Engineer: The target is a Tir chaperone family protein from Pantoea, with this sequence: MKPDDFFQKLQPLFKQLQVPEIPYNEKGFYTFVLSTGQIFLELTEVNTMVMLAFLPLPENLTVDLLLELLQANLTPDQPSRIVIAADKEEKQLCLWTDISTDKIYLEEIYPMLEQLNVTLEIIGRWFEDTKKQETGSKENNQRNLERGRQAEAMLNQRRR

The starting minibinder is: MRIVLPFAGEDDTVYVRSRRLAEHLARRGFDAVLLDPEEEELDEEEAAEVAEAFARENERMARYLRRRR

This is the structural model for those sequences.
Amino acid sequence: MKPDDFFQKLQPLFKQLQVPEIPYNEKGFYTFVLSTGQIFLELTEVNTMVMLAFLPLPENLTVDLLLELLQANLTPDQPSRIVIAADKEEKQLCLWTDISTDKIYLEEIYPMLEQLNVTLEIIGRWFEDTKKQETGSKENNQRNLERGRQAEAMLNQRRR
Amino acid sequence: MRIVLPFAGEDDTVYVRSRRLAEHLARRGFDAVLLDPEEEELDEEEAAEVAEAFARENERMARYLRRRR
């Protein structure tokens, strides 16, 4: 898909988000900032749009925290799944989802963006709570892990 | 859900609805285009923080794409 066609397919989303008419752009990625963070929309070379966002990883990563993040990638029966990945070099969590460019319609991509936005909020808040509890008492660590599991459950319930 | 802060396409063009934000983005080398200035207005400290964060995250995305491509 050419960048111009990608831009045109995004216009209904931009109108829904109340973005004014934007001139044609030849590059294949867009970004905007929500209250939760910055979202990127990228056209890939394989006719896929990727929505992505980054979150800083907490300083004191534990195996339990990483396993909880990996566990959130289970349960593929959701129509729109946010993939939780990590960028080791930038020390960022990368949240992403994708869709075929043939399926870029408002009714498909607006819920994807909303789900990414909600996921950013929940995980970001979880990481902030973990950062405040860097001393790592056993009870505090258990409470933070339970909060992350609760956040995951809420996301799954929302999609049903 | 609404876009709260700058919206960017490509080629460092950035669309904003705050005059102060446009000024801070321009100082950082963006081609800032002020759309509909009646929208949300940021104070100077907020505009500076948003401009810095936006520039930092765009550069992170650029590094990410170079590594992935």

Analyst: All structures and binding changes here are a model's predictions, not experimental observations.

Engineer: Would L35H with R67H be expected to make the starting binder worse or better at binding?

Analyst: Much worse, by prediction. The binder's loop residue L35 rests against target P20, and R67, in its second helix, forms salt bridges with target D87 and E89. The variant cannot be placed reliably. Histidine is shorter than arginine and mostly uncharged, so it probably serves that acidic pair poorly, though either edit could be responsible.

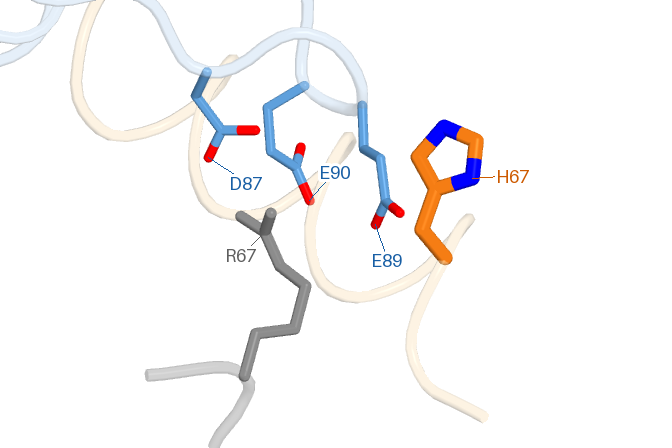
R67H overlaid on the earlier pose near target D87, E89 and E90, with the old side chain gray, the new one orange and target residues blue. These views use one predicted model apiece and draw its polar contacts as dashes; the text counts only contacts that most of the models share.

Engineer: Is predicted binding diminished in the F54K, R63K variant?

Analyst: Yes, sharply. In the same helix, binder F54 lies against target T31, V33 and Q38, while R63 pairs with target E90. No dependable pose emerges. Lysine preserves the charge at 63, but at 54 it replaces an aromatic ring with a charge that may be costly to bury.

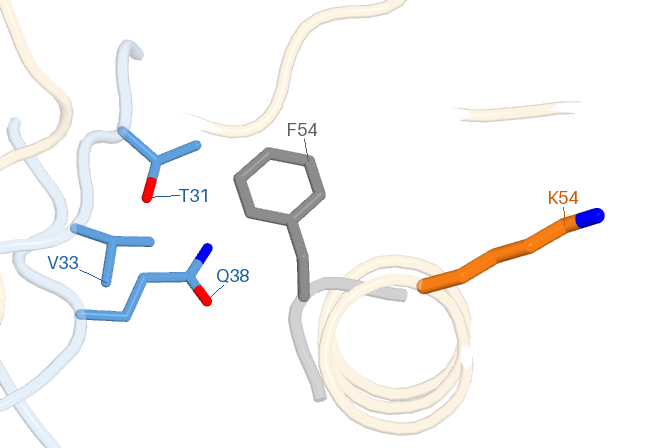
F54K overlaid on the earlier pose beside target T31, V33 and Q38.

Engineer: Tell me whether L5N with D11E gains or loses predicted affinity.

Analyst: It loses affinity. Binder L5, in the first strand, makes a backbone hydrogen bond with target V33; loop residue D11 has no consistent partner. The variant's placement is uncertain. Asparagine favors strands less than leucine does, which might loosen the pairing.

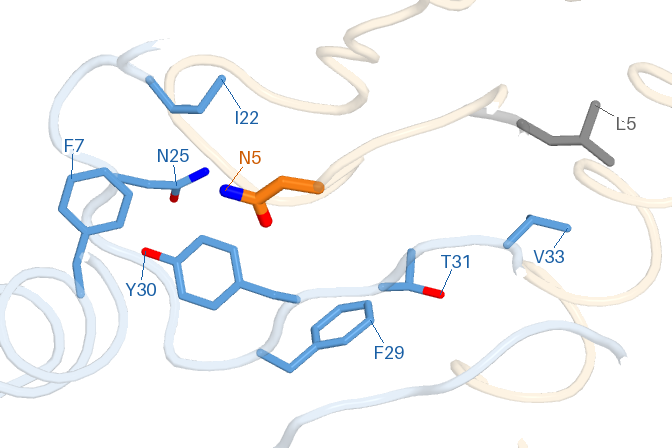
L5N overlaid on the earlier pose, with target residues including F29, Y30, T31 and V33.

Engineer: Does I3V with R68Y represent an improvement in modelled binding?

Analyst: No, a large regression. Binder I3, in the opening loop, touches target L17, and R68, at the second helix's end, forms a salt bridge with target E42. The model settles on no clear arrangement. Valine has less hydrophobic reach and tyrosine lacks the positive charge, so both could contribute.

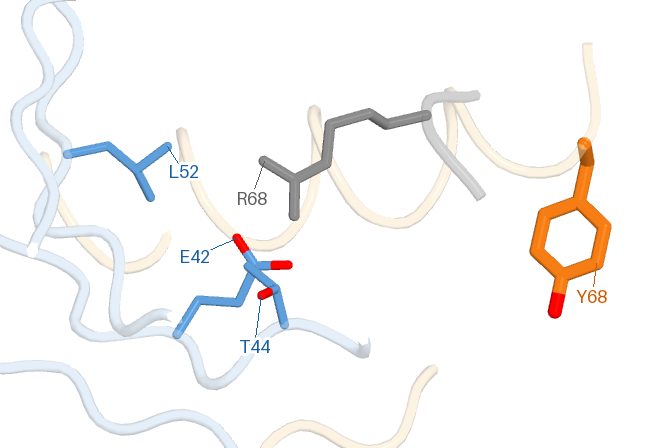
R68Y overlaid on the earlier pose near target E42, T44 and L52.

Engineer: Does R2I with R63S make the binder stick better in the predictions?

Analyst: No, it makes binding worse. Binder R2 only grazes target L34, whereas I2 nestles against L17 and L34. S63 hydrogen-bonds to target E90 but gives up the salt bridge. The pose also shifts: binder F7 gains target F29, but binder M1 leaves N117, F54 leaves T31, and N58 loses its hydrogen bond to Q38. Those losses apparently outweigh the new hydrophobic contacts.

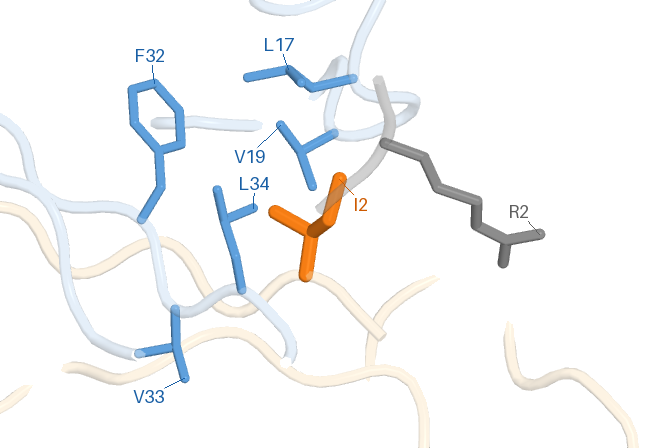
R2I near target L17 and L34, with the old binder overlaid on the new pose.

Engineer: How's predicted binding affected by A8T and N58V?

Analyst: Very negatively. Binder A8, just past the first strand, shares a backbone hydrogen bond with target T31, and helix residue N58 hydrogen-bonds to target Q38. The variant has no trustworthy pose. Valine's side chain cannot make that bond and suits helices poorly, while threonine might crowd the strand pairing.

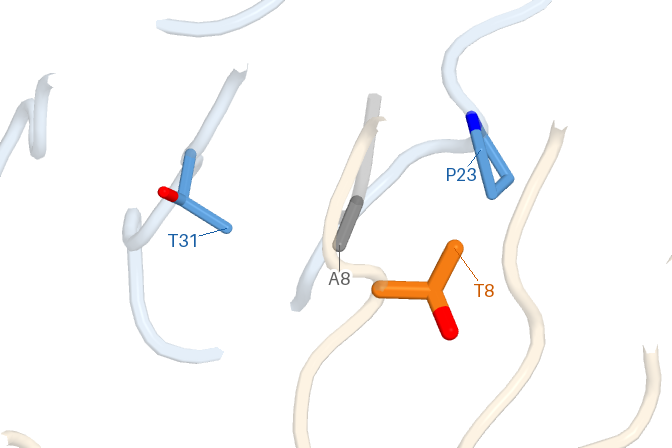
A8T beside target P23 and T31.

Engineer: Hypothetically, would Y15I with F54Q make binding worse or better?

Analyst: Far worse, the model suggests. Binder Y15, in the second strand, lies against target P23, and binder F54 covers T31, V33 and Q38. With both rings gone, the binding arrangement is unresolved. Two designs with a polar residue at 54 have now lost, hinting at a need for nonpolar bulk, but each carries another edit.

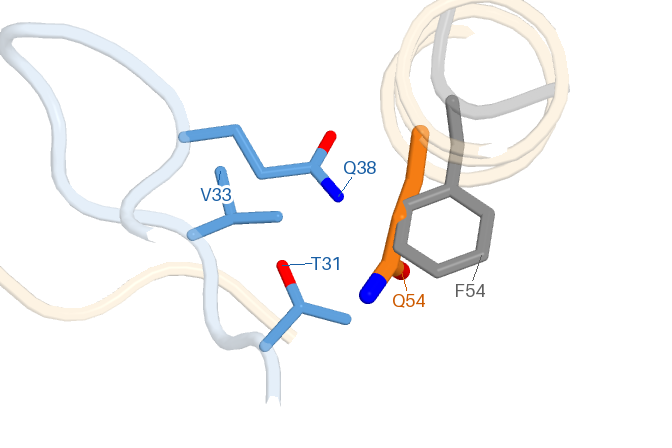
F54Q beside target T31, V33 and Q38.

Engineer: Is computed binding diminished with V4I and F7Q?

Analyst: No, it is enhanced, and this becomes the baseline. In the first strand, binder V4 made a backbone bond to target V33, while F7 touched V19, I22 and F32. Now I4 takes over V19 and F32, and Q7 hydrogen-bonds to target N25. Binder M1 loses target N117. The strand seems to reseat with a hydrophobic side chain still covering that patch, though neither edit can be credited alone.

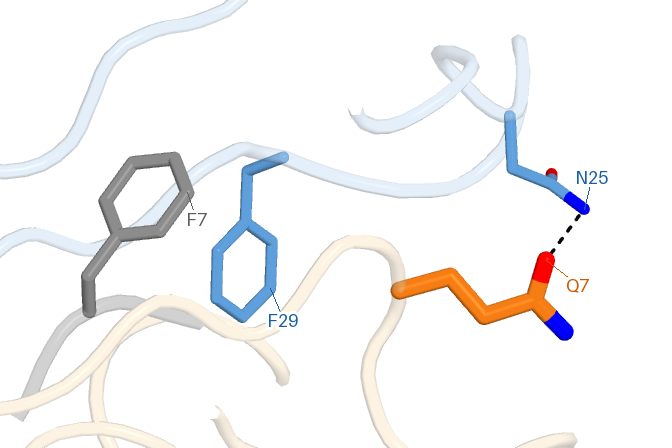
F7Q near target N25 and F29, with the old binder overlaid on the new pose.

Engineer: On that baseline, does L35I with Y64W gain or lose predicted affinity?

Analyst: It loses affinity. Binder I35 touches target P20 as leucine did, and W64, in the second helix, meets target L52 and F54 as tyrosine did. Binder L65 even gains contact with target E42. The contacts don't explain the decline.

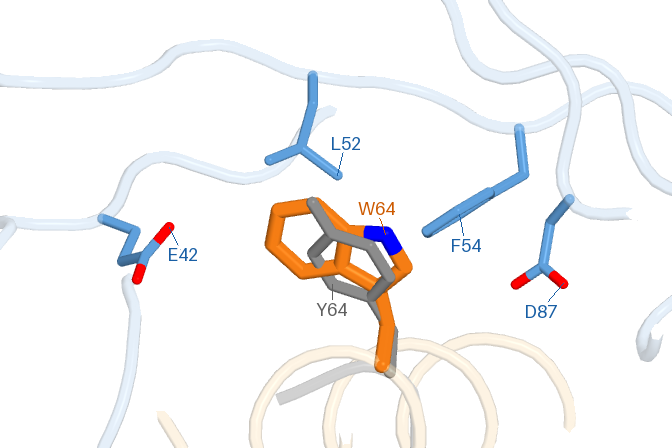
Y64W among target E42, L52, F54 and D87.

Engineer: Is I4F with L5F a predicted improvement?

Analyst: No, a major regression. Binder F4 makes a backbone bond with target V33 but abandons I4's contacts with V19 and F32. L5 only brushed target F29, Y30 and T31, and F5 finds no lasting partner. Binder P6 loses target I22, and Y15 trades P20 and I22 for P23. The two rings probably displace the strand, leaving the hydrophobic patch less covered.

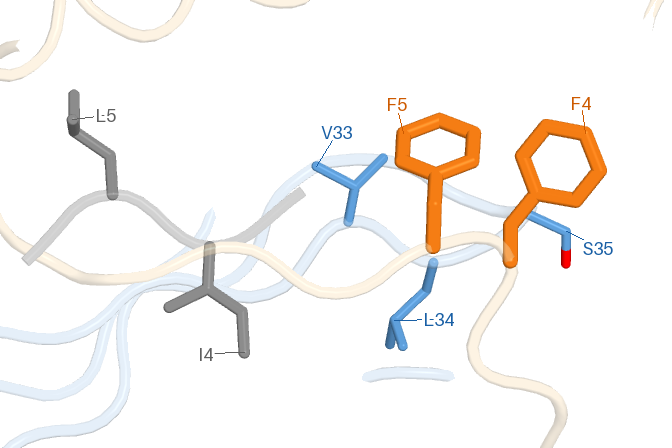
I4F and L5F near target V33, L34 and S35, with the old binder overlaid on the new pose.

Engineer: Should I3R with N58Y make the binder stick better?

Analyst: No, predicted binding is much worse. In this baseline, binder I3 touches target V33 and bonds to its backbone, while N58 contacts F29 and hydrogen-bonds to T31 and Q38. The variant cannot be positioned with confidence. Arginine brings charge to a nonpolar contact, and tyrosine may be too large to reproduce asparagine's bonds.

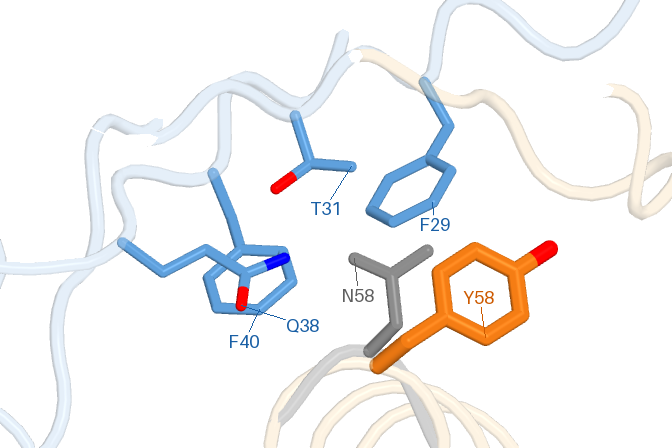
N58Y among target F29, T31, Q38 and F40.

Engineer: How's modelled binding affected by P6L and Q7F?

Analyst: Very positively, so both carry into the new baseline. Binder P6 touched only target I22; L6 reaches F14, V19, I22 and F32. Position 7 trades its bond to target N25 for a backbone bond and close contact with T31. Binder I4 gives up V19 and F32, and binder F54 loses V33, but I3 gains L17 and V19, and M1 gains E114.

Leucine plausibly fills the hydrophobic patch better, and replacing proline restores a backbone NH, which suits a strand. The two edits' shares can't be separated.

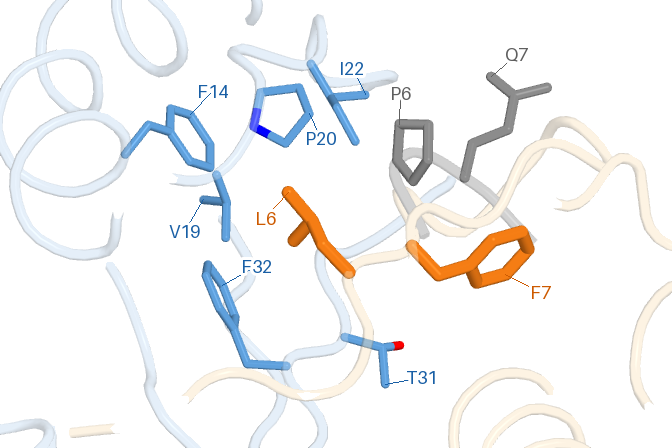
P6L and Q7F near target F14, V19, I22, T31 and F32, with the old binder overlaid on the new pose.

Engineer: Would M1Y with I4L be expected to bind worse or better than that?

Analyst: Far worse, as computed. Binder M1 sits among target L34, Y110, L113 and E114, while Y1 keeps only E114. L4 retains I4's contacts with V33 and L34 and adds S35. Despite small gains along the helix, binder I3 loses target L17 and V19, and E10 loses N25. A rigid ring may fit poorly where flexible methionine tucks in, unseating the N-terminus.

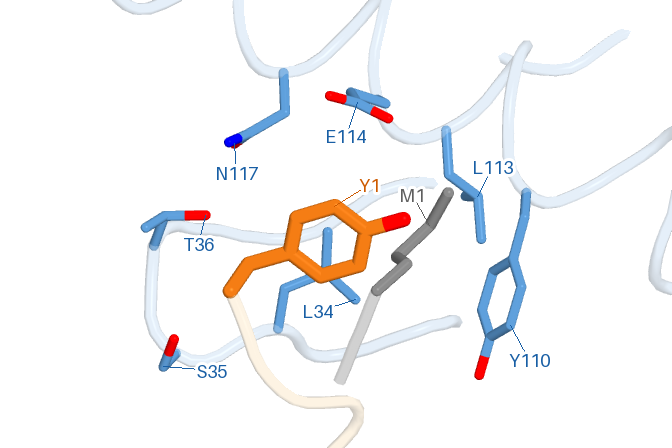
M1Y near target L34, Y110, L113 and E114, with the old binder overlaid on the new pose.

Engineer: Is predicted binding diminished by M1V with G9D?

Analyst: Yes, greatly. Binder M1 occupies that same pocket, and loop residue G9 makes a backbone bond with target F29. No convincing pose is found. Valine may be too short for the pocket, and aspartate may resist a backbone shape that glycine allows.

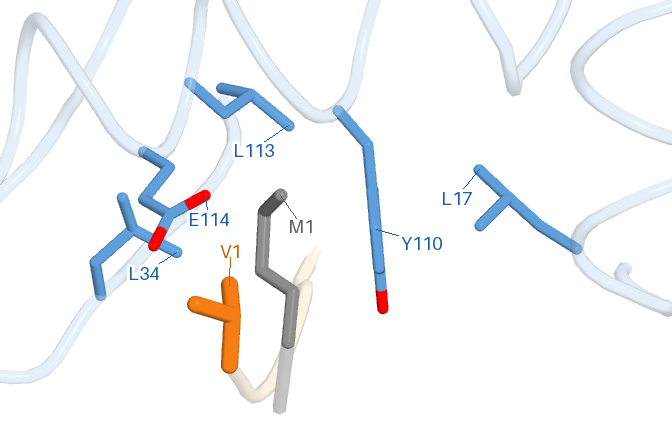
M1V near target L17, L34, Y110, L113 and E114.

Engineer: Does F7Q with G9D gain or lose computed affinity?

Analyst: It loses affinity. Binder Q7 leaves target T31 for I22, N25 and a hydrogen bond to P23's backbone. D9 merely skims N25, without glycine's bond to F29. The helix picks up some contacts, but binder M1 loses target Y110, L113 and E114. With two backbone bonds gone, the strand pairing appears to fray.

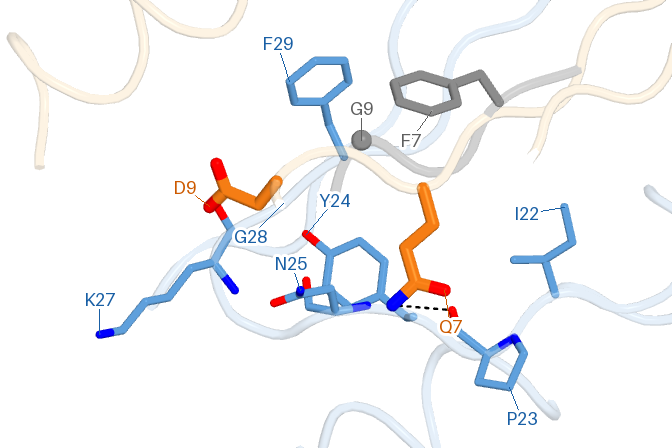
F7Q and G9D near target I22, P23, N25 and F29, with the old binder overlaid on the new pose.

Engineer: Does F7Q with A62R improve on the baseline's predicted binding?

Analyst: No, it is a regression. Binder Q7 keeps the backbone bond to target T31 but loses the ring's contact there. In the helix, R62 leans on target F29, which alanine hardly reached, while binder R60 loses close packing with E90 and R69 its bond to E26's backbone. Glutamine at 7 belonged to an earlier winner, so its value may depend on how the strand sits, or the partner edits may decide these outcomes.

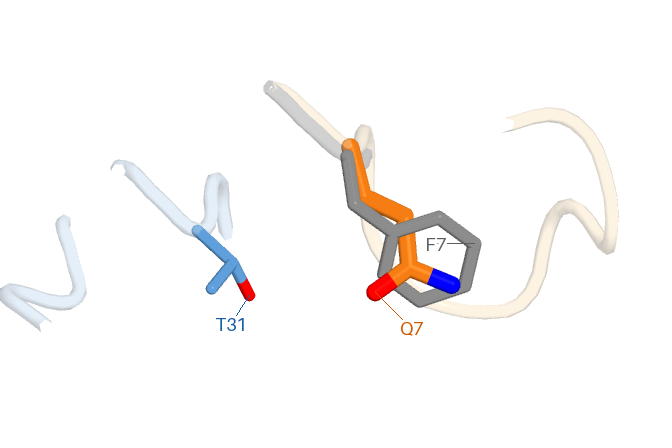
F7Q beside target T31.

Engineer: Which design is best overall?

Analyst: The one from P6L and Q7F, predicted to bind far better than the start, with a confidently modelled interface. Since position 7 returns to phenylalanine, its net edits are V4I and P6L. Its sequence is: MRIILLFAGEDDTVYVRSRRLAEHLARRGFDAVLLDPEEEELDEEEAAEVAEAFARENERMARYLRRRR

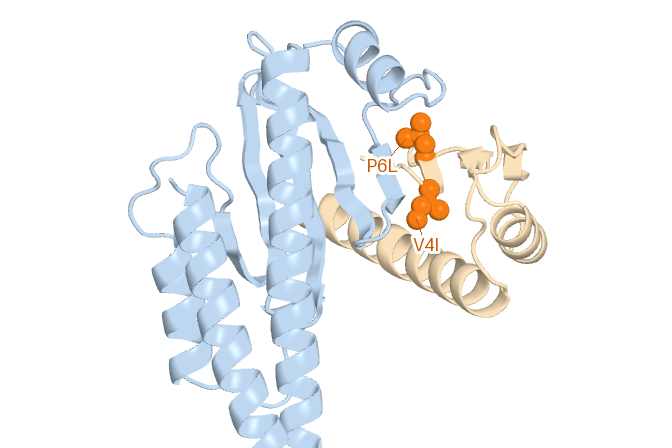
The final complex, with the target pale blue, the binder pale orange and side chains that differ from the start as orange spheres.

Engineer: What does this target want from a binder?

Analyst: The predictions favor an extended segment paired with the target's backbone: binder I4 and L5 with V33, F7 with T31, and G9 with F29. Hydrophobic side chains anchor it, with leucine at 6 against target F14, V19, I22 and F32, isoleucine at 3 against L17 and V19, and flexible methionine at 1 beside Y110 and L113.

Along the binder's helix, they favor phenylalanine at 54 over target T31, a small hydrogen-bonding residue at 58, and M61 and Y64 against the nonpolar surface around target F54. Arginines at 60, 63 and 67 to 69 meet the target's acidic E90, D87, E89 and E42.

Every design paired two edits, so individual warnings are tentative. Still, the predictions disfavor polar replacements at 54, rings at 1 or at 4 and 5 together, aspartate at 9, and giving up the helix's salt bridges.